# Reading a minibinder's interface with transcription-repair coupling factor

The starting design is a 77-residue minibinder that lays its second and third helices against its target, a sequence from the transcription-repair coupling factor of Chitinophagaceae. Every structure and binding effect here is a computer prediction rather than a measurement.

Target sequence: MELKNSFVHHVYFWLKNPESKEDLQKLVEGLQVLSVVKEIKAFHIGKPAPTNREVIDSSYAVSWLNVFETEEDERIYQSHPLHLKFIADYSMLWQKVIVYDSLQF

Starting binder: SSPLLRYARRRFRRYSREDEDERETAENAMDYLERVYRRNGGDENSEAVRRAVPLLYDAIYYYYQYYRRNRRRHHQQ

The two are predicted to dock like this:
């Protein structure tokens, strides 16, 4: 099924300590709590899949995919108190993030 | 059904009685807890369920306190 009337916000996280299972668990737990924000219509919290084609970048630790109905909903999410709390409580865990924001054609 | 999930549902309903955004957030929190519970064999004593409950309580409490403070300030406009 095609996603309709959507804004996709997709974040990839790299951990400061990529071998730390504890830090990975903490980040995933923080995202699971963050997922309760009502403006998030759908989400996926993932790890690199066991695929190995040349075009695949599997160097990240966590993939955080969000679907919003509108750009405004994503803006509300960005300033949402639970999002601000997530950043405050968890941002010391990652060294790098890459974000892909996309609109439906 | 699990006594812990019934207790959590009752607490979240109390926070959500007066506001639709709070209700939707509480419902999402219960959906997350239910998924964790089911993934762990319906065992409320599993480490995953026991970790998730206080994290959600802290988050929901923070959200409701922050939102209620901001609503009072906005109502004074």
């Amino acid at each position: 099924m095609e996603l309709k009337n959507s804004f996709v916000h997709h974040v990839y996280f790299w951990l400061k300590n990529p071998e730390s299972k504890e830090d990975l668990q903490k980040l995933v737990e923080g995202l699971q709590v963050l997922s309760v924000v009502k403006e998030i219509k759908a989400f996926h919290i993932g790890k690199p899949a066991p695929t190995n084609r040349e075009v695949i970048d599997s160097s990240y630790a966590v993939s955080w995919l969000n679907v919003f109905e509108t750009e405004e909903d994503e803006r509300i999410y960005q300033s949402h108190p639970l999002h601000l709390k997530f950043i405050a409580d968890y941002s010391m865990l990652w060294q790098k993030v890459i974000v892909y924001d996309s609109l439906q054609f | 059904s699990s006594p812990l999930l019934r207790y959590a549902r009752r607490r979240f309903r109390r926070y959500s009685r007066e506001d639709e955004d709070e209700r939707e957030t509480a419902e999402n929190a219960m959906d997350y807890l239910e998924r964790v519970y089911r993934r762990n064999g319906g065992d409320e004593n599993s480490e995953a369920v026991r970790r998730a409950v206080p994290l959600l309580y802290d988050a929901i409490y923070y959200y409701y306190q922050y939102y209620r403070r901001n609503r009072r300030r906005h109502h004074q406009q």

On binder helix 2, D21 and E24 form salt bridges with target K38, while N28 hydrogen-bonds to the backbone of target V36. Helix 3 pairs R51 with target E29 and D58 with target K85, and gathers Y62, Y63 and Y66 around target P81. Each trial edits the best design so far, called the template, and is compared with it.

## Around target Q32 and V36

Binder Y32, on helix 2, lies against target Q32 and hydrogen-bonds to it. What does Y32->L do? Predicted binding is greatly improved, and the edit enters the template. Leucine keeps the packing without the hydrogen bond. A compact nonpolar side chain may fit here better than a bulky ring, although the contacts alone do not explain so large a gain.

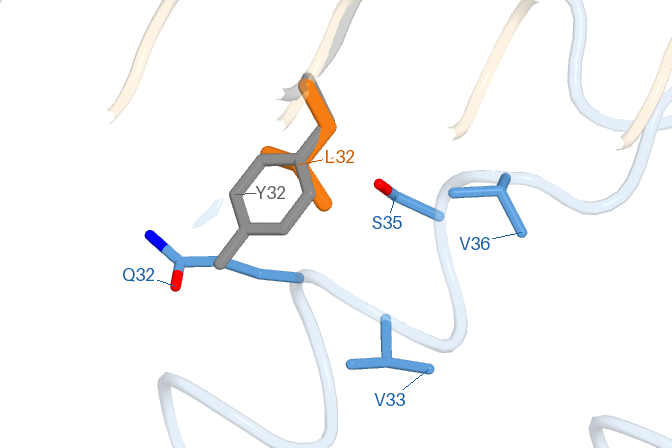
Y32->L beside target Q32, V33, S35 and V36, with the old side chain gray, the new one orange and target residues blue. These views use one predicted model apiece and draw its polar contacts as dashes; a bond that most other predictions lack is treated as absent in the text.

Earlier on the same helix, binder T25 rests on target V36. How does T25->D fare? The design is far less likely to bind, by the model, so threonine stays. Aspartate finds no lasting partner. Elsewhere, binder L32 gains target V36, binder Y67 loses a contact with target P81, and binder D58 nears the like charge of target D89. A charge probably suits the valine's neighborhood poorly.

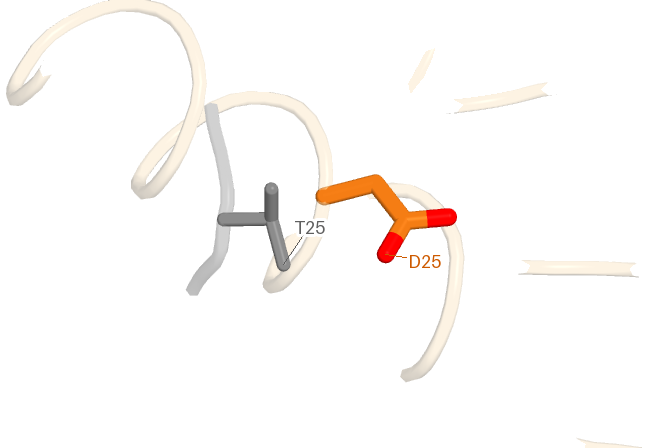
T25->D, with the old binder overlaid on the new pose and no target residue near enough to draw.

Binder A52, on helix 3, has no regular contact with the target. What follows from A52->M? The modelled interaction gets stronger, and methionine is carried forward. It reaches target E29, Q32 and V33, suggesting that its long, flexible chain fills space alanine leaves empty. Target V36 meanwhile gains binder L32 and mostly loses binder T25, and binder D58 approaches target D89.

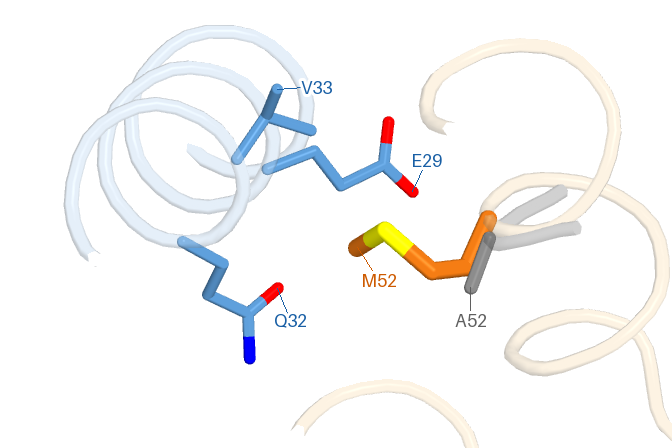
A52->M with target E29, Q32 and V33.

## The rings around target P81 and their neighbors

The ring of binder Y62, on helix 3, covers target P81 and K85. How does the complex respond to Y62->E? Predicted binding is reduced, and the edit is dropped. Glutamate still lies against the lysine and adds a salt bridge to it, but leaves the proline. An exposed charge pair apparently cannot replace an aromatic ring's packing on proline.

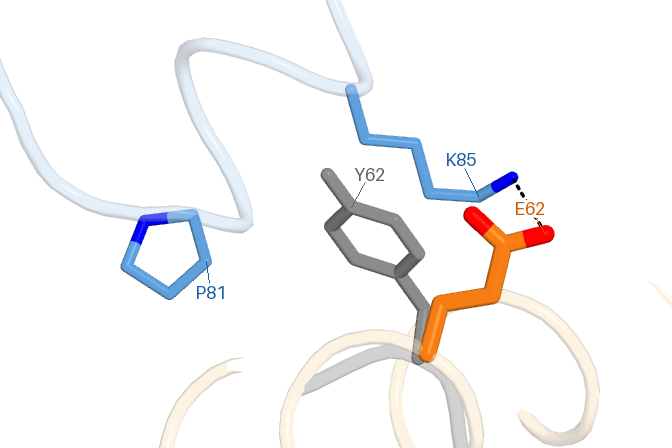
Y62->E with target P81 and K85.

Binder T25 now only grazes target V36, K38 and L82, while binder Y62 still covers target P81 and K85. What about T25->D/Y62->F? The pair is predicted to destabilize the complex greatly, and neither edit is kept. Aspartate hydrogen-bonds to target H80 and the backbone of target K38. Phenylalanine retains both of tyrosine's partners, and binder A59 gains target K85. The aspartate is the likelier culprit, being the larger chemical change, but this trial cannot separate the two.

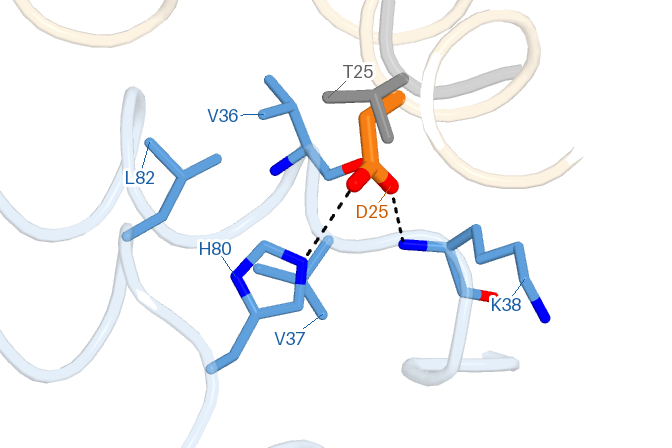
T25->D with target V36, V37, K38, H80 and L82.

On helix 3, binder M52 spans target E29, Q32 and V33, and binder Y66 touches target P81. Where does M52->W/Y66->S lead? The modelled interaction gets much weaker, so the template stands. Both new residues keep those partners, but binder L32 loses target V36 and binder D21 comes near the negative target E39. Tryptophan may be too bulky, serine may cover too little of the proline, or both.

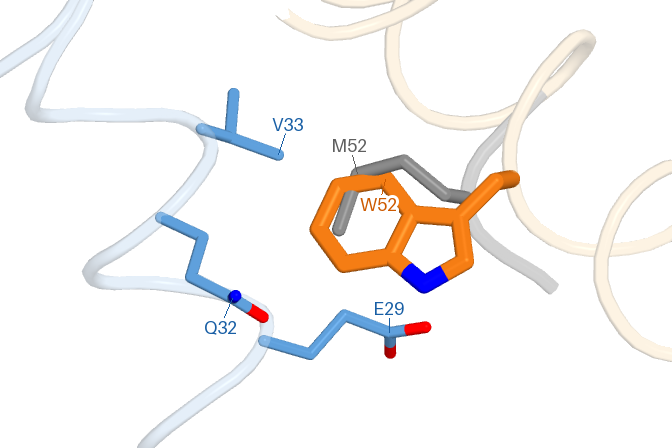
M52->W with target E29, Q32 and V33.

## The periphery and the target's K38 loop

Binder P54 sits in helix 3 without a steady target partner. Does P54->R matter? Predicted binding is essentially unchanged, and proline stays. Arginine finds no partner either, and binder L32 slips off target V36. Removing a proline often helps a helix, but no benefit shows here.

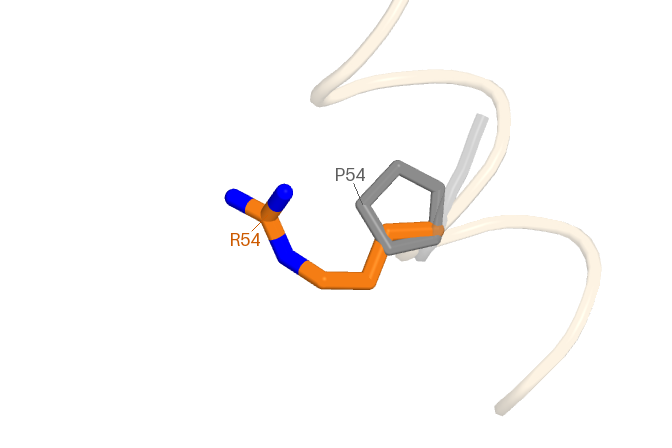
P54->R, with no target residue near enough to draw.

Binder T25 still brushes target V36, K38 and L82. What does T25->D do alone, now that the template carries M52? It is predicted to diminish binding sharply and is discarded. Aspartate only skims target V36, V37, K38 and H80, and the salt bridge from binder E24 to target K38 disappears. This edit therefore needs no companion to cause a large loss. Plausibly, its carboxylate gives up water here and gets too little in return.

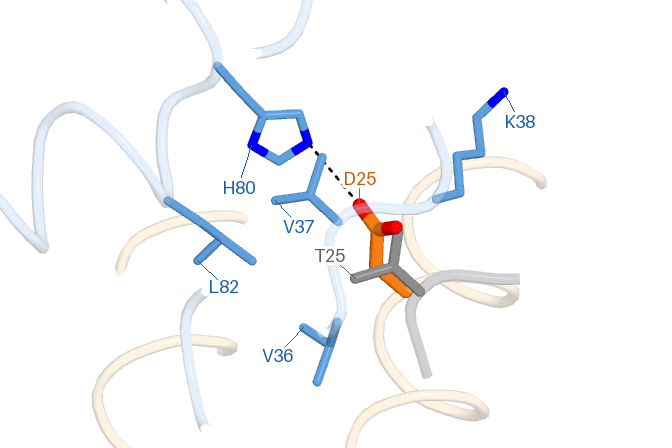
T25->D among target V36, V37, K38, H80 and L82.

Binder R17 lies in a loop and makes no sustained contact with the target. What comes of R17->A? The design is about as likely to bind as before, by the model, and the template keeps arginine. Alanine makes no contact either, so this side chain seems to contribute little to the interface.

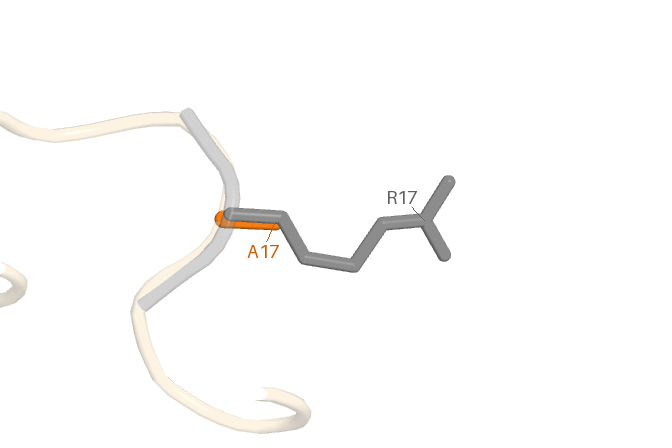
R17->A, with no target residue within drawing range.

## Where helix 3 crosses target V33

Binder A59 lightly touches target V33, L82 and K85. How is A59->E received? Predicted binding is greatly reduced, and alanine remains. Glutamate presses on target V33 and K85 and forms a salt bridge with the lysine, but binder D58 loses its own bridge there. The new acid also sits near target D89. One charge pair merely replaces another, probably at the cost of wedging a charge between a valine and another acid.

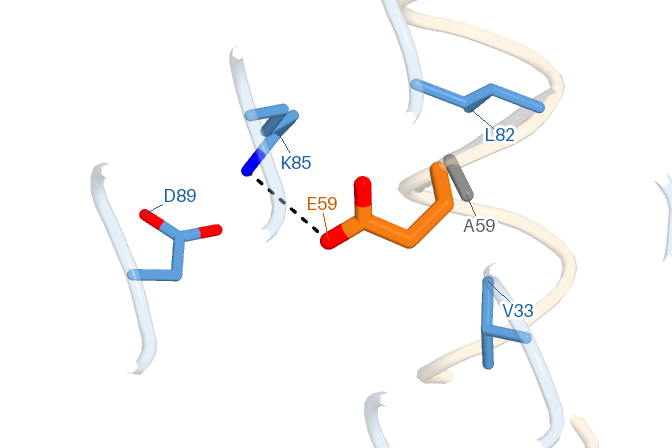
A59->E with target V33, L82, K85 and D89.

Binder L55 leans on target E29. What is the effect of L55->N? The modelled interaction gets weaker, so leucine is retained. Asparagine makes only glancing contact with target E29 and V33. Even a charged residue such as glutamate has a hydrocarbon stem, and leucine likely covers it better than a polar amide can.

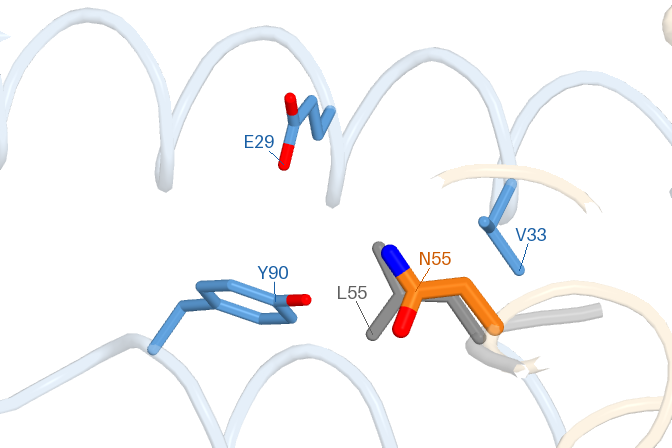
L55->N with target E29, V33 and Y90.

Next door, binder L56 sits against target V33. Does L56->V shift the balance? Predicted binding is about the same, and the template keeps leucine. The shorter valine scarcely reaches target V33, which suggests that this particular contact can loosen at little cost.

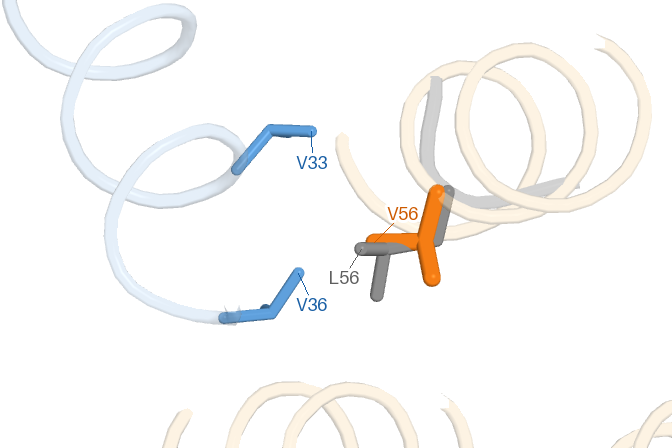
L56->V with target V33 and V36.

## Along the target backbone from V36 to K38

Binder T25 remains in faint contact with target V36, K38 and L82. What happens with T25->E? The edit is predicted to destabilize the complex, though less severely than aspartate, and is not adopted. Glutamate lies against target V37 and K38 and hydrogen-bonds to target H80 and the K38 backbone. However, it approaches target E39, while binder E24 loses its salt bridge and binder L32 loses target V36. Either acid seems costly here, even when it gains hydrogen bonds.

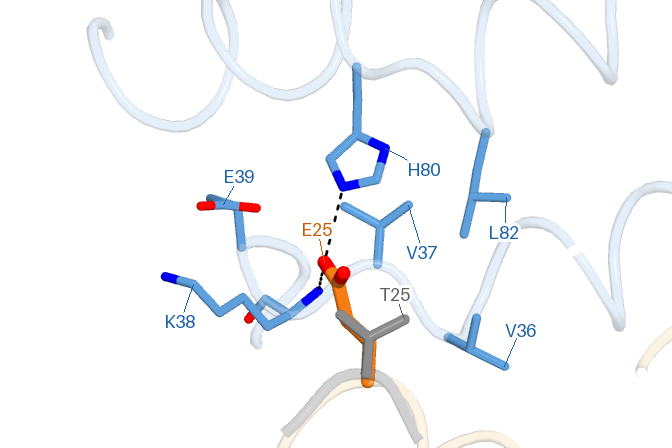
T25->E with target V36, V37, K38, E39, H80 and L82.

On helix 2, binder N28 rests on target V36 and hydrogen-bonds to its backbone, while binder A29 just reaches the same valine. How does N28->H/A29->I turn out? By the model, the design is much less likely to bind, and both edits are left behind. Histidine keeps asparagine's contacts and adds target K38, and isoleucine settles against target V36. These added contacts do not explain the loss. Crowding is possible, but neither edit is tested alone.

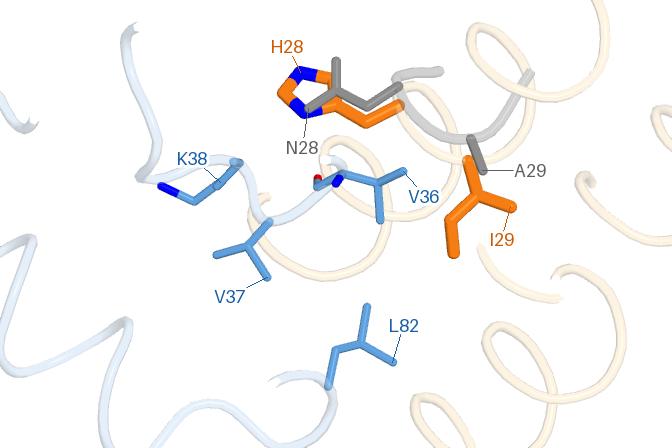
N28->H/A29->I with target V36, V37, K38 and L82.

## From target P81 across to V36

Binder Y62 lies across target P81 and K85. What does Y62->N bring? It is predicted to diminish binding, and the template is unaltered. Asparagine loses the proline and hardly meets the lysine, although binder A59 now touches that lysine. As with glutamate, giving up the ring's hold on target P81 is the likely cost.

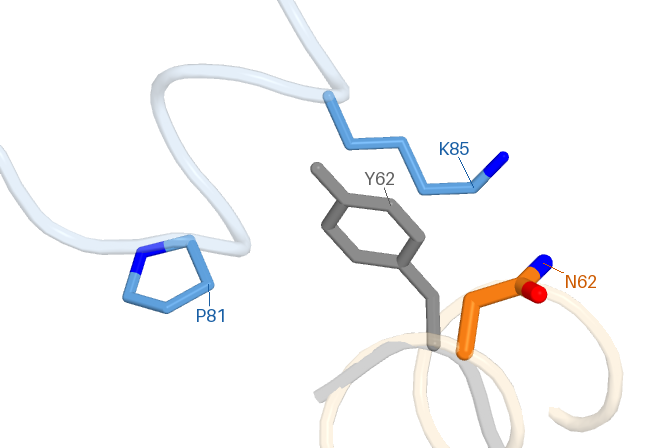
Y62->N with target P81 and K85.

Binder S46 is a loop residue with no stable target contact, and binder Y62 meets target P81 and K85. What results from S46->A/Y62->F? The pair is predicted to boost binding, and both edits join the template. Alanine stays clear of the target, phenylalanine keeps both partners, and binder L32 loses target V36. Tyrosine's hydroxyl appears dispensable, but the contacts do not account for the gain, and neither edit can take sole credit.

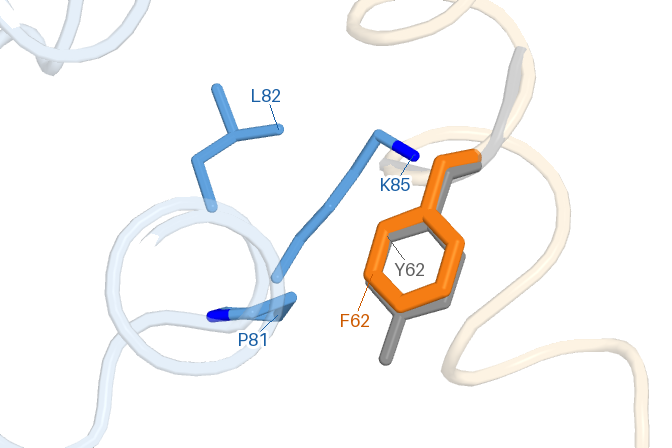
Y62->F with target P81, L82 and K85.

Binder I60, on helix 3, has no consistent partner on the target. What does I60->F change? The modelled interaction gets weaker, and isoleucine stays. Phenylalanine reaches target V36, as do binder T25 and L32, and binder R51 meets target Q25. Yet binder E24 loses its salt bridge to target K38, and binder Y67 leaves target P81. The larger ring may nudge the helices away from more useful contacts.

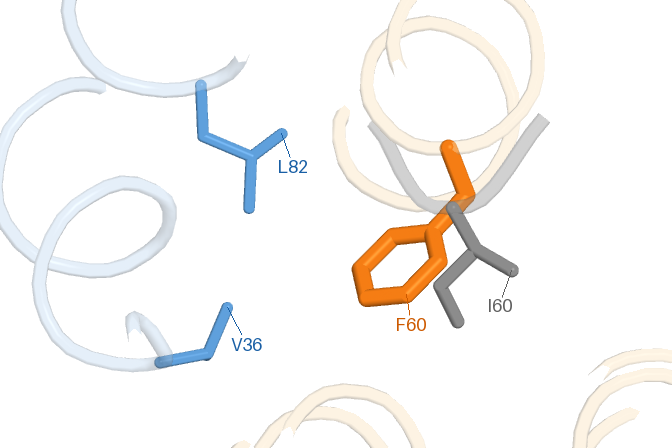
I60->F with target V36 and L82.

## The whole interface

The best design carries Y32->L/S46->A/A52->M/Y62->F. Its predicted binding is greatly improved over the start, and its interface is modelled with confidence.

Final binder: SSPLLRYARRRFRRYSREDEDERETAENAMDLLERVYRRNGGDENAEAVRRMVPLLYDAIYFYYQYYRRNRRRHHQQ

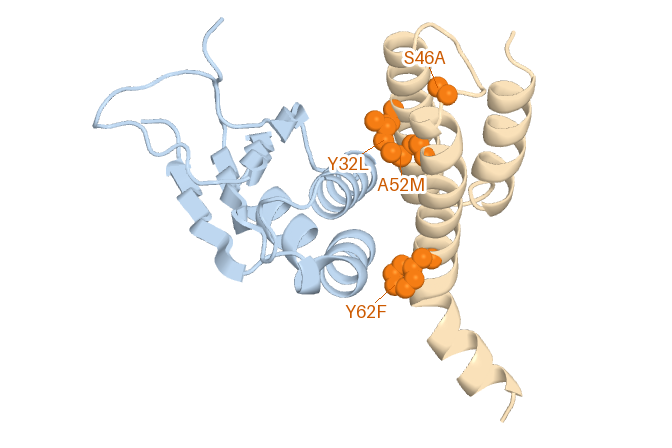
The final complex, with the target pale blue, the binder pale orange and side chains that differ from the start as orange spheres.

Against the target's E29, Q32 and V33, the predictions favor nonpolar binder side chains of moderate size: leucine at 32 and 55, and methionine at 52. Position 56 accepts leucine or valine. Around target P81 they favor an aromatic ring at binder position 62, alongside Y63, Y66 and Y67.

The favored design also keeps its polar anchors, though their individual worth is untested. Binder D21 and E24 pair with target K38, binder R51 with target E29, and binder D58 with target K85, while binder N28 hydrogen-bonds to the backbone of target V36.

In the binder, the predictions disfavor acids at 25 and 59, asparagine at 55, loss of the ring at 62, and phenylalanine at 60. They also disfavor enlarging 28 and 29 together, or combining tryptophan at 52 with serine at 66. Overall, they favor well-fitted nonpolar packing that preserves the existing salt bridges over extra polar contacts made by new acids.